Ranking antibody variants against a VOC domain-containing protein

The target is a VOC domain-containing protein: MRAKIALITVLTNKISKMKNFYTEVLGFTIKSETDGYIELVNEGVRFAICTRHIMADITDNHESFAEEHKGQAFELAFPCASAEDVKSTYHELVSKGAIPIKEPATMPWGQTTAFFADPEGNIHEIFAD

The starting antibody Fv, with its heavy chain (HC) and light chain (LC) each numbered sequentially: VH: QVQLVQSGAEVKKPGASVKVSCKASGYTFTDFYIHWVRQAPGQGLEWVGWIHPKIDVTFYAQKFRGRVTMTRDTSISTAYMELSRLRSDDTAVYYCAREDDEGPYIVMAYWGRGTLVTVSS VL: QAVLTQPPSVSGAPGQRVTISCTGSSSYNEAVFIVHWYQQLPGTAPKLLIYGSDNRASGVPDRFSGSKSGTSASLAITGLQAEDEADYYCQSYNPSLEGEVFGGGTQLTVL

Here is the predicted structure of the unmutated complex.
């Protein structure tokens, strides 16, 4: 098998608040929506938000979807046009409800990055080269 | 149905610390921020900070950094705010508040009744 | 020193329209300036009225409305009633202080 990521799904117990964050704060448009599952418009790879309950049902109540998850195994990175844009975007995101995690900084590898969290507490970044 | 029940009034001397509790019910405690806001007698509202109970992330107003610590106990759905090195101008009602159900904005939609902290010599 | 400036007081007669302003300091720009409004009746906790500059919170009468232009926001109250007599606060994230701030508050008197 030659693997390719076709879909990324963010899981939640708070679908309405997650929907409003990804659409109103991050600016995604909704491609389709059913009860507990929302697909967002994204180029290159499909992107969705799904309730943990749906995942539990599909997997015969696997405990990974019934219990509170700790830690974060992966993060998402959203590009900005410039280091200046990272700084202004960070403050705009926070003013709209993003959780401030790490203020804009130039990293040792040369990128400018800032970190925020979504309503589930998933930490993501904005960056510029 | 969302309810935030705060601990009772406190009287403290300058230099002491105070820890105020905020017990949440009627929702999943870890899903929403808890803000802390204070109001000195006859004065306006002042934001102290917030905690996200799920990931234990805190964000404090600059004025309180170094003196405030916000914690939580998820097993009893309770948030805490501890303020150290108390001064007489820390005399205030301290409110906890939870964010809105739907919107992503940092707002204070549900409020506790407040806890009066009096700092007097 | 104040990053959100409100008039200390406003007044109006019953049935009139009043507005309460909230002006952001030079630390704000239009994209960051998002304002929320609270009502505080004497001896009670604040109550959220308006969020995201122009959205009414659940249960708030439509005679309360919010608007924003640039770095200035306004709370409008039409059909003024005696029970509207309260203190009103604006709140916004401030990028220079890196935190939430409240305006100094406006005491509304119904004449």

All structures and binding changes here are computed predictions, not measurements.

The first variant is HC Phe59Ile/Tyr105Lys. In CDR-H2, HC Phe59 rests on target Pro100, while HC Tyr105 in CDR-H3 lies against target Lys96. The pair is predicted to impair binding, so the starting design stays. No reliable pose emerges, though a new lysine near target Lys96 could be repelled.

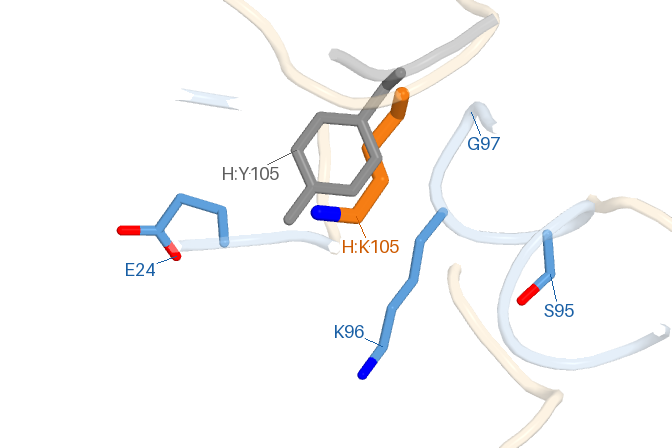
HC Tyr105Lys near target Glu24 and Lys96, with the old side chain gray, the new one orange and target residues blue. The close-ups each come from a single predicted structure, whose polar contacts are dashed; only those that persist from model to model count as bonds in the text.

HC Phe32Tyr/Tyr105Arg changes the rings that touch target Lys17 and Lys96, respectively. It ranks lower, again without a dependable pose. Both variants put a positive charge at HC 105, which suggests a shared cause without isolating it.

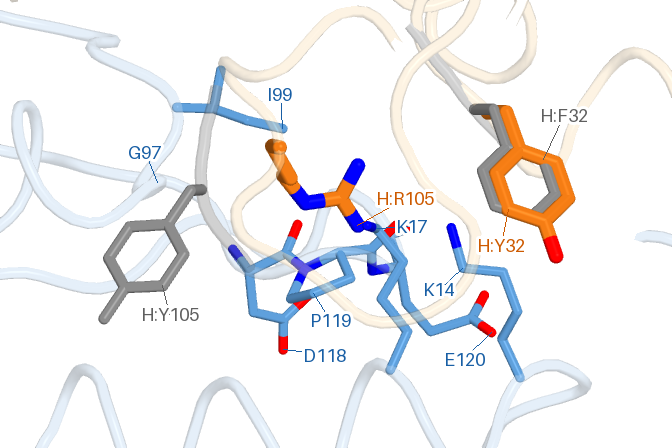
HC Phe32Tyr/Tyr105Arg overlaid on the earlier pose, near target Lys14, Lys17 and Pro119.

HC Trp50Val/Tyr105Gln replaces a CDR-H2 tryptophan lying on target Ile99 and Pro100, along with the tyrosine on target Lys96. Predicted binding is about unchanged, and neither mutation is kept. HC Val50 retains target Ile99, HC Gln105 meets target Ile99 and Pro119, and HC Tyr33 gains a hydrogen bond to the target Asp118 backbone. These gains may offset lost packing.

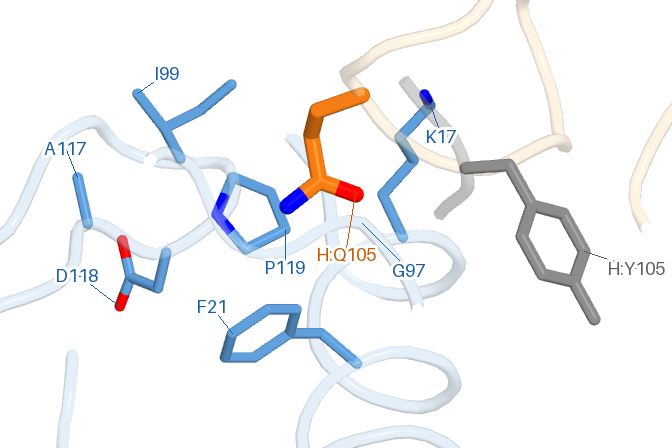
HC Tyr105Gln near target Ile99 and Pro119, with the old binder overlaid on the new pose.

In HC Glu99Tyr/LC Val32Thr, the original glutamate forms a salt bridge with target Lys17. The valine, in CDR-L1, touches target His91 and hydrogen-bonds through its backbone to target Ser95. The predicted effect is strongly negative. The pose is uncertain, so crowding by tyrosine or a poorly accommodated threonine hydroxyl are only guesses.

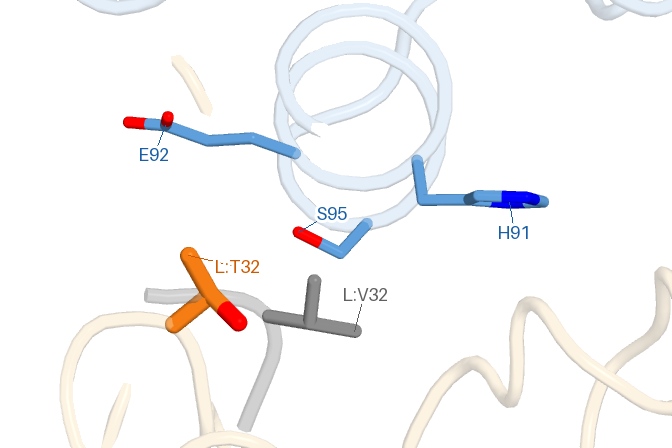
LC Val32Thr overlaid on the earlier pose, beside target His91, Glu92 and Ser95.

HC His52Trp/Lys54His alters CDR-H2, where the histidine contacts target Ile99 and the lysine makes a salt bridge and a hydrogen bond with target Glu120. The variant ranks about level and is set aside. HC Trp52 only grazes target Lys14 and Pro119, and HC His54 hardly reaches target Glu120, suggesting that the salt bridge is dispensable.

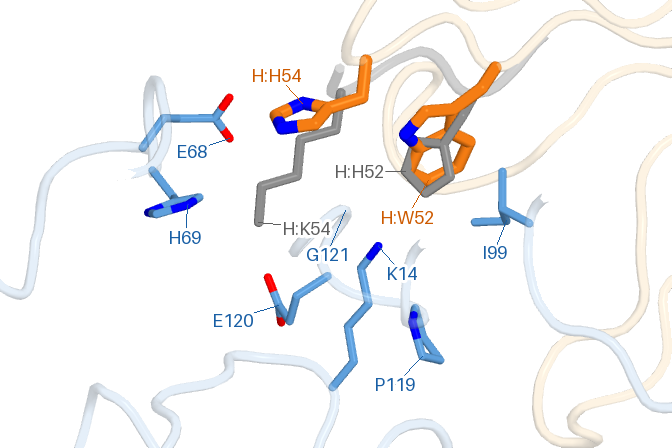
HC His52Trp/Lys54His with target Lys14, Ile99, Pro119 and Glu120.

HC Lys54Gly/LC Tyr93Pro replaces that same lysine and a CDR-L3 tyrosine that hydrogen-bonds to target His91 while covering target His91, Val94 and Ser95. This is expected to reduce affinity sharply. The complex cannot be placed reliably, but since losing the lysine was tolerated before, the missing tyrosine or altered loop flexibility seems the likelier cause.

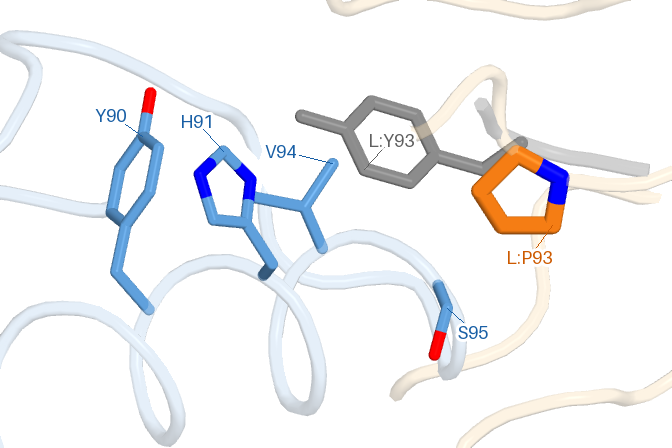
LC Tyr93Pro overlaid on the earlier pose, beside target His91, Val94 and Ser95.

HC Ile55Leu/LC Glu100Phe changes a CDR-H2 isoleucine touching target Gly121 and a CDR-L3 glutamate with no consistent target contact. It is predicted to improve binding and becomes the best design so far. HC Leu55 reaches target Ile99 as well as Gly121, while LC Phe100 brushes target Val94. Extra nonpolar contact from either may help.

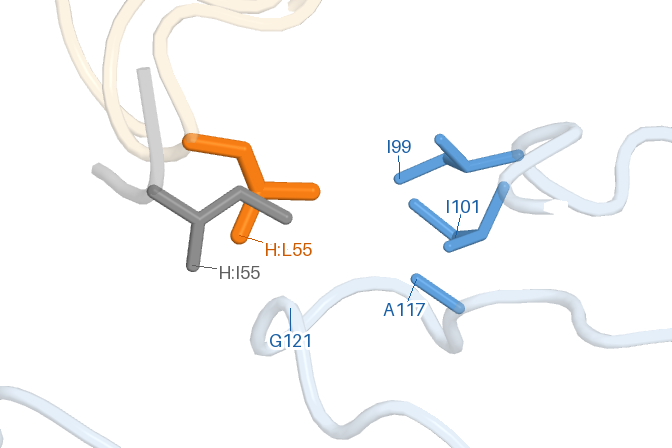
HC Ile55Leu among target Ile99, Ile101 and Gly121.

On this background, HC Trp50Met/His52Phe replaces residues resting on target Pro100 and Ile99, respectively. The predicted effect is positive, and both mutations are carried forward. The contact partners stay the same, so they do not explain the gain, although phenylalanine may suit the nonpolar target Ile99 better than histidine does.

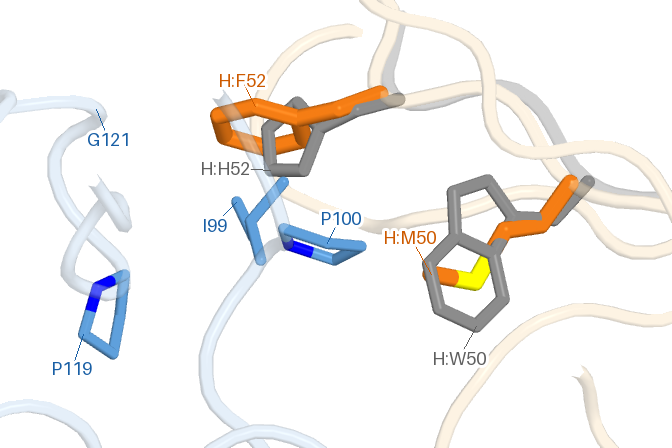
HC Trp50Met/His52Phe beside target Ile99 and Pro100.

HC Glu99Asp/Gly103Ser changes two CDR-H3 partners of target Lys17, one making a salt bridge and the other a backbone hydrogen bond. The predicted effect is roughly neutral, and the pair is not adopted. The shorter HC Asp99 scarcely reaches the lysine, but HC Ser103 preserves the backbone bond and HC Glu102 gains contact with target Ser16, perhaps compensating.

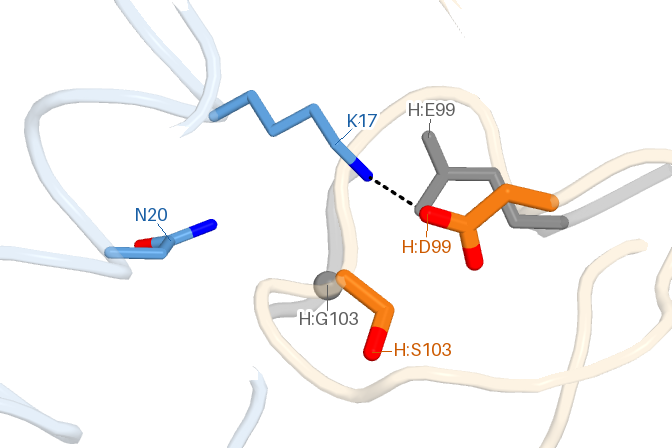
HC Glu99Asp/Gly103Ser with target Lys17 and Asn20.

In HC Glu102Tyr/LC Pro95His, the glutamate's backbone hydrogen-bonds to target Asn20 and the proline sits against target His91. The variant ranks lower. The backbone bond survives, and LC His95 adds hydrogen bonds to target His91 and Ser95, but HC Met50 and HC Val57 lose target Pro100 and Ile101. That lost packing may outweigh the new bonds.

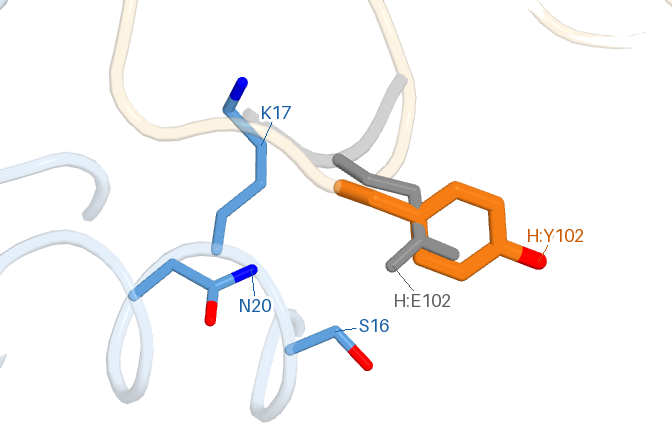
HC Glu102Tyr near target Ser16, Lys17 and Asn20.

HC Val57Leu/Tyr105Val swaps residues that contact target Ile101 and Lys96, respectively. It is predicted to weaken binding. The pose shifts: HC Val105 meets target Ile99 and Pro119, HC Leu57 only skims target Ile101, and HC Met50 trades target Pro100 for Ile99. Glutamine at HC 105 found the same partners without a net penalty, so that move alone is an incomplete explanation.

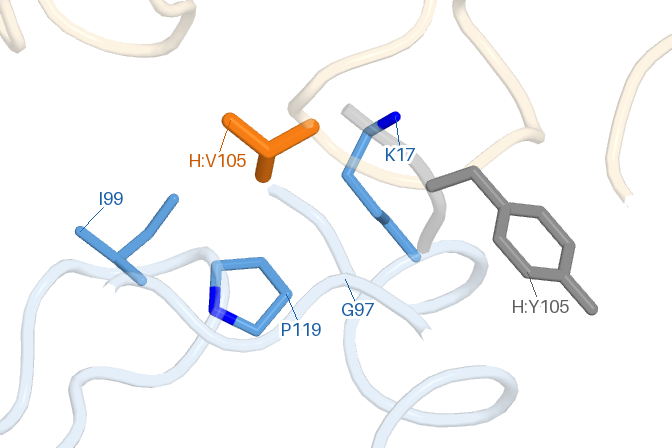
HC Tyr105Val near target Ile99 and Pro119, with the old binder overlaid on the new pose.

HC Asp101Tyr/LC Glu98Asn replaces an aspartate at the edge of target Lys17 and a glutamate close to the like-charged target Glu103. It ranks far lower and yields no trustworthy pose. Relieving repulsion should be favorable, so the tyrosine may be disturbing CDR-H3, but the contacts cannot settle this.

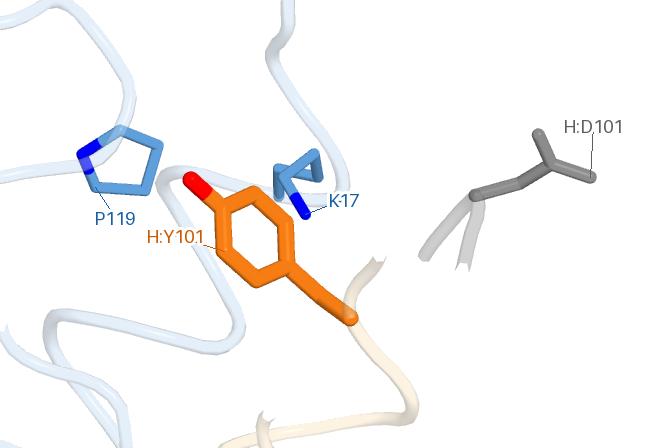
HC Asp101Tyr overlaid on the earlier pose, near target Lys17 and Pro119.

In HC Pro104Phe/LC Ile34Val, the CDR-H3 proline nestles against helical target residues Asn20, Glu24 and Val25, and the isoleucine touches target Lys96. A large loss of affinity is expected. HC Phe104 keeps the proline's partners, but LC Val34 merely brushes target Ser95, and LC Ala31 loses target Glu92. Reduced light-chain packing and lost proline rigidity could both contribute.

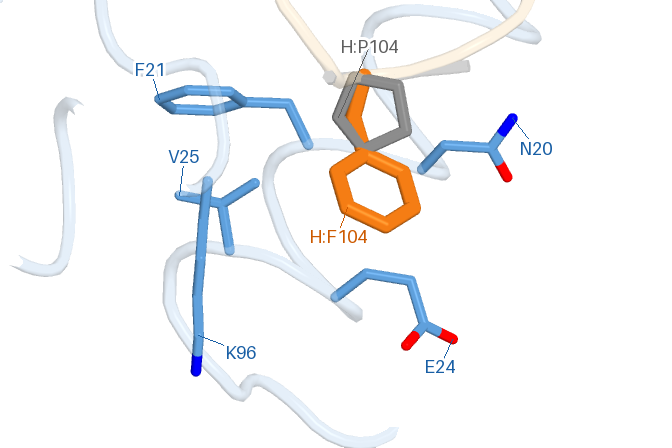
HC Pro104Phe against target Asn20, Glu24 and Val25.

HC Phe32Asn/Glu99Thr replaces the ring that lies on target Lys17 and the glutamate that pairs with its charge. Predicted binding hardly changes, and the best design so far stands. HC Asn32 hydrogen-bonds to target Lys17, which may make up for HC Thr99 having almost no contact with it.

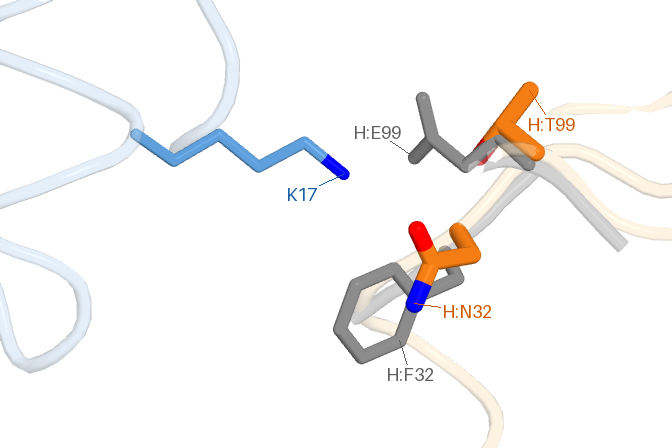
HC Phe32Asn/Glu99Thr beside target Lys17.

HC Phe32Tyr/Tyr33Ile changes CDR-H1 neighbors lying on target Lys17 and Ile99, respectively. The pair is predicted to strengthen binding and joins the best design so far. Both contacts persist, HC Tyr32 adds packing and a hydrogen bond with target Lys14, and HC Glu102 hydrogen-bonds to target Ser16. The added hydroxyl plausibly helps, which would point to HC Tyr105Arg as the liability in its earlier pairing.

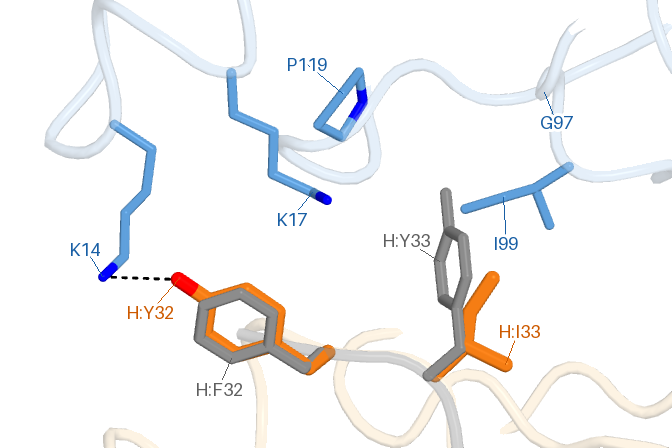
HC Phe32Tyr/Tyr33Ile with target Lys14, Lys17 and Ile99.

In HC Tyr32His/Leu55Trp, the tyrosine spans target Lys14 and Lys17, and the leucine now rests on target Gly121 and Ile123. The variant ranks much lower. HC His32 hydrogen-bonds to target Lys17 but gives up target Lys14, while HC Trp55 bonds to the target Gly121 backbone and loses target Ile123. LC Ala31 also leaves target Glu92, so the new bonds probably fail to repay the lost packing.

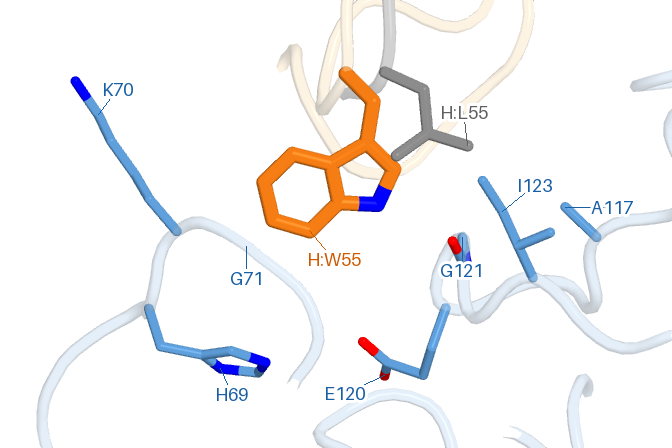
HC Leu55Trp near target Glu120, Gly121 and Ile123.

HC Phe52Tyr/Pro104Phe alters the ring on target Ile99 and Gly121 and the proline against target Asn20, Glu24 and Val25. It is predicted to impair binding. Both positions keep their partners, and HC Tyr52 adds a hydrogen bond to the target Pro119 backbone, but HC Tyr32 loses target Lys17 and HC Glu102 its bond to target Ser16. Both variants carrying HC Phe104 rank lower, suggesting that proline holds CDR-H3 in a useful shape.

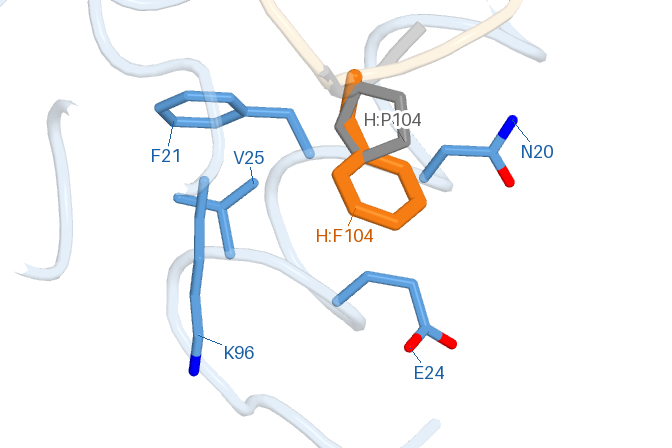
HC Pro104Phe near target Asn20, Phe21, Glu24 and Val25.

The best design overall carries HC Phe32Tyr/Tyr33Ile/Trp50Met/His52Phe/Ile55Leu and LC Glu100Phe, and ranks far higher than the start. Its sequence is: VH: QVQLVQSGAEVKKPGASVKVSCKASGYTFTDYIIHWVRQAPGQGLEWVGMIFPKLDVTFYAQKFRGRVTMTRDTSISTAYMELSRLRSDDTAVYYCAREDDEGPYIVMAYWGRGTLVTVSS VL: QAVLTQPPSVSGAPGQRVTISCTGSSSYNEAVFIVHWYQQLPGTAPKLLIYGSDNRASGVPDRFSGSKSGTSASLAITGLQAEDEADYYCQSYNPSLEGFVFGGGTQLTVL

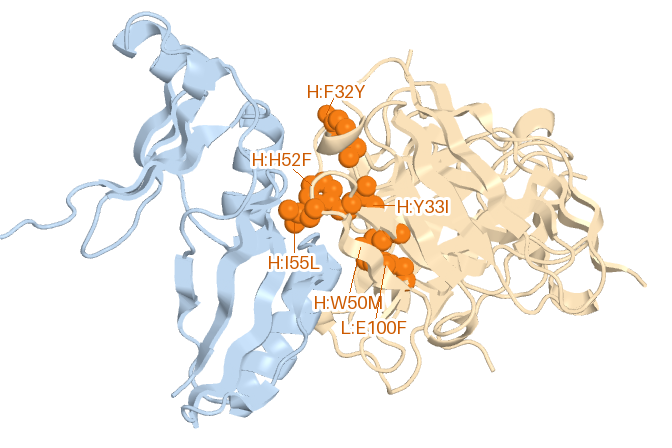
The final complex, with the target pale blue, the binder pale orange and side chains that differ from the start as orange spheres.

Because every mutation comes paired with another, preferences at single positions are inferences. The predictions favor nonpolar side chains of moderate size over target Ile99, Pro100, Ile101, Gly121 and Ile123, supplied by HC Ile33, Met50, Phe52, Leu55, Val57 and Phe59. Beside target Lys14 and Lys17, they favor a ring that can also hydrogen-bond, as HC Tyr32 does. The target helices appear best served by the rigid HC Pro104 against Asn20, Glu24 and Val25, and by the aliphatic LC Val32 and Ile34 and aromatic LC Tyr93 and HC Tyr105 along His91 to Lys96.

The salt bridges from HC Lys54 and HC Glu99 seem replaceable, and extra hydrogen bonds often fail to compensate for lost packing. The predictions argue against a positive charge at HC 105, bulky aromatics at HC 55, 99, 101 and 104, and changes that thin the light chain's coverage of its target helix.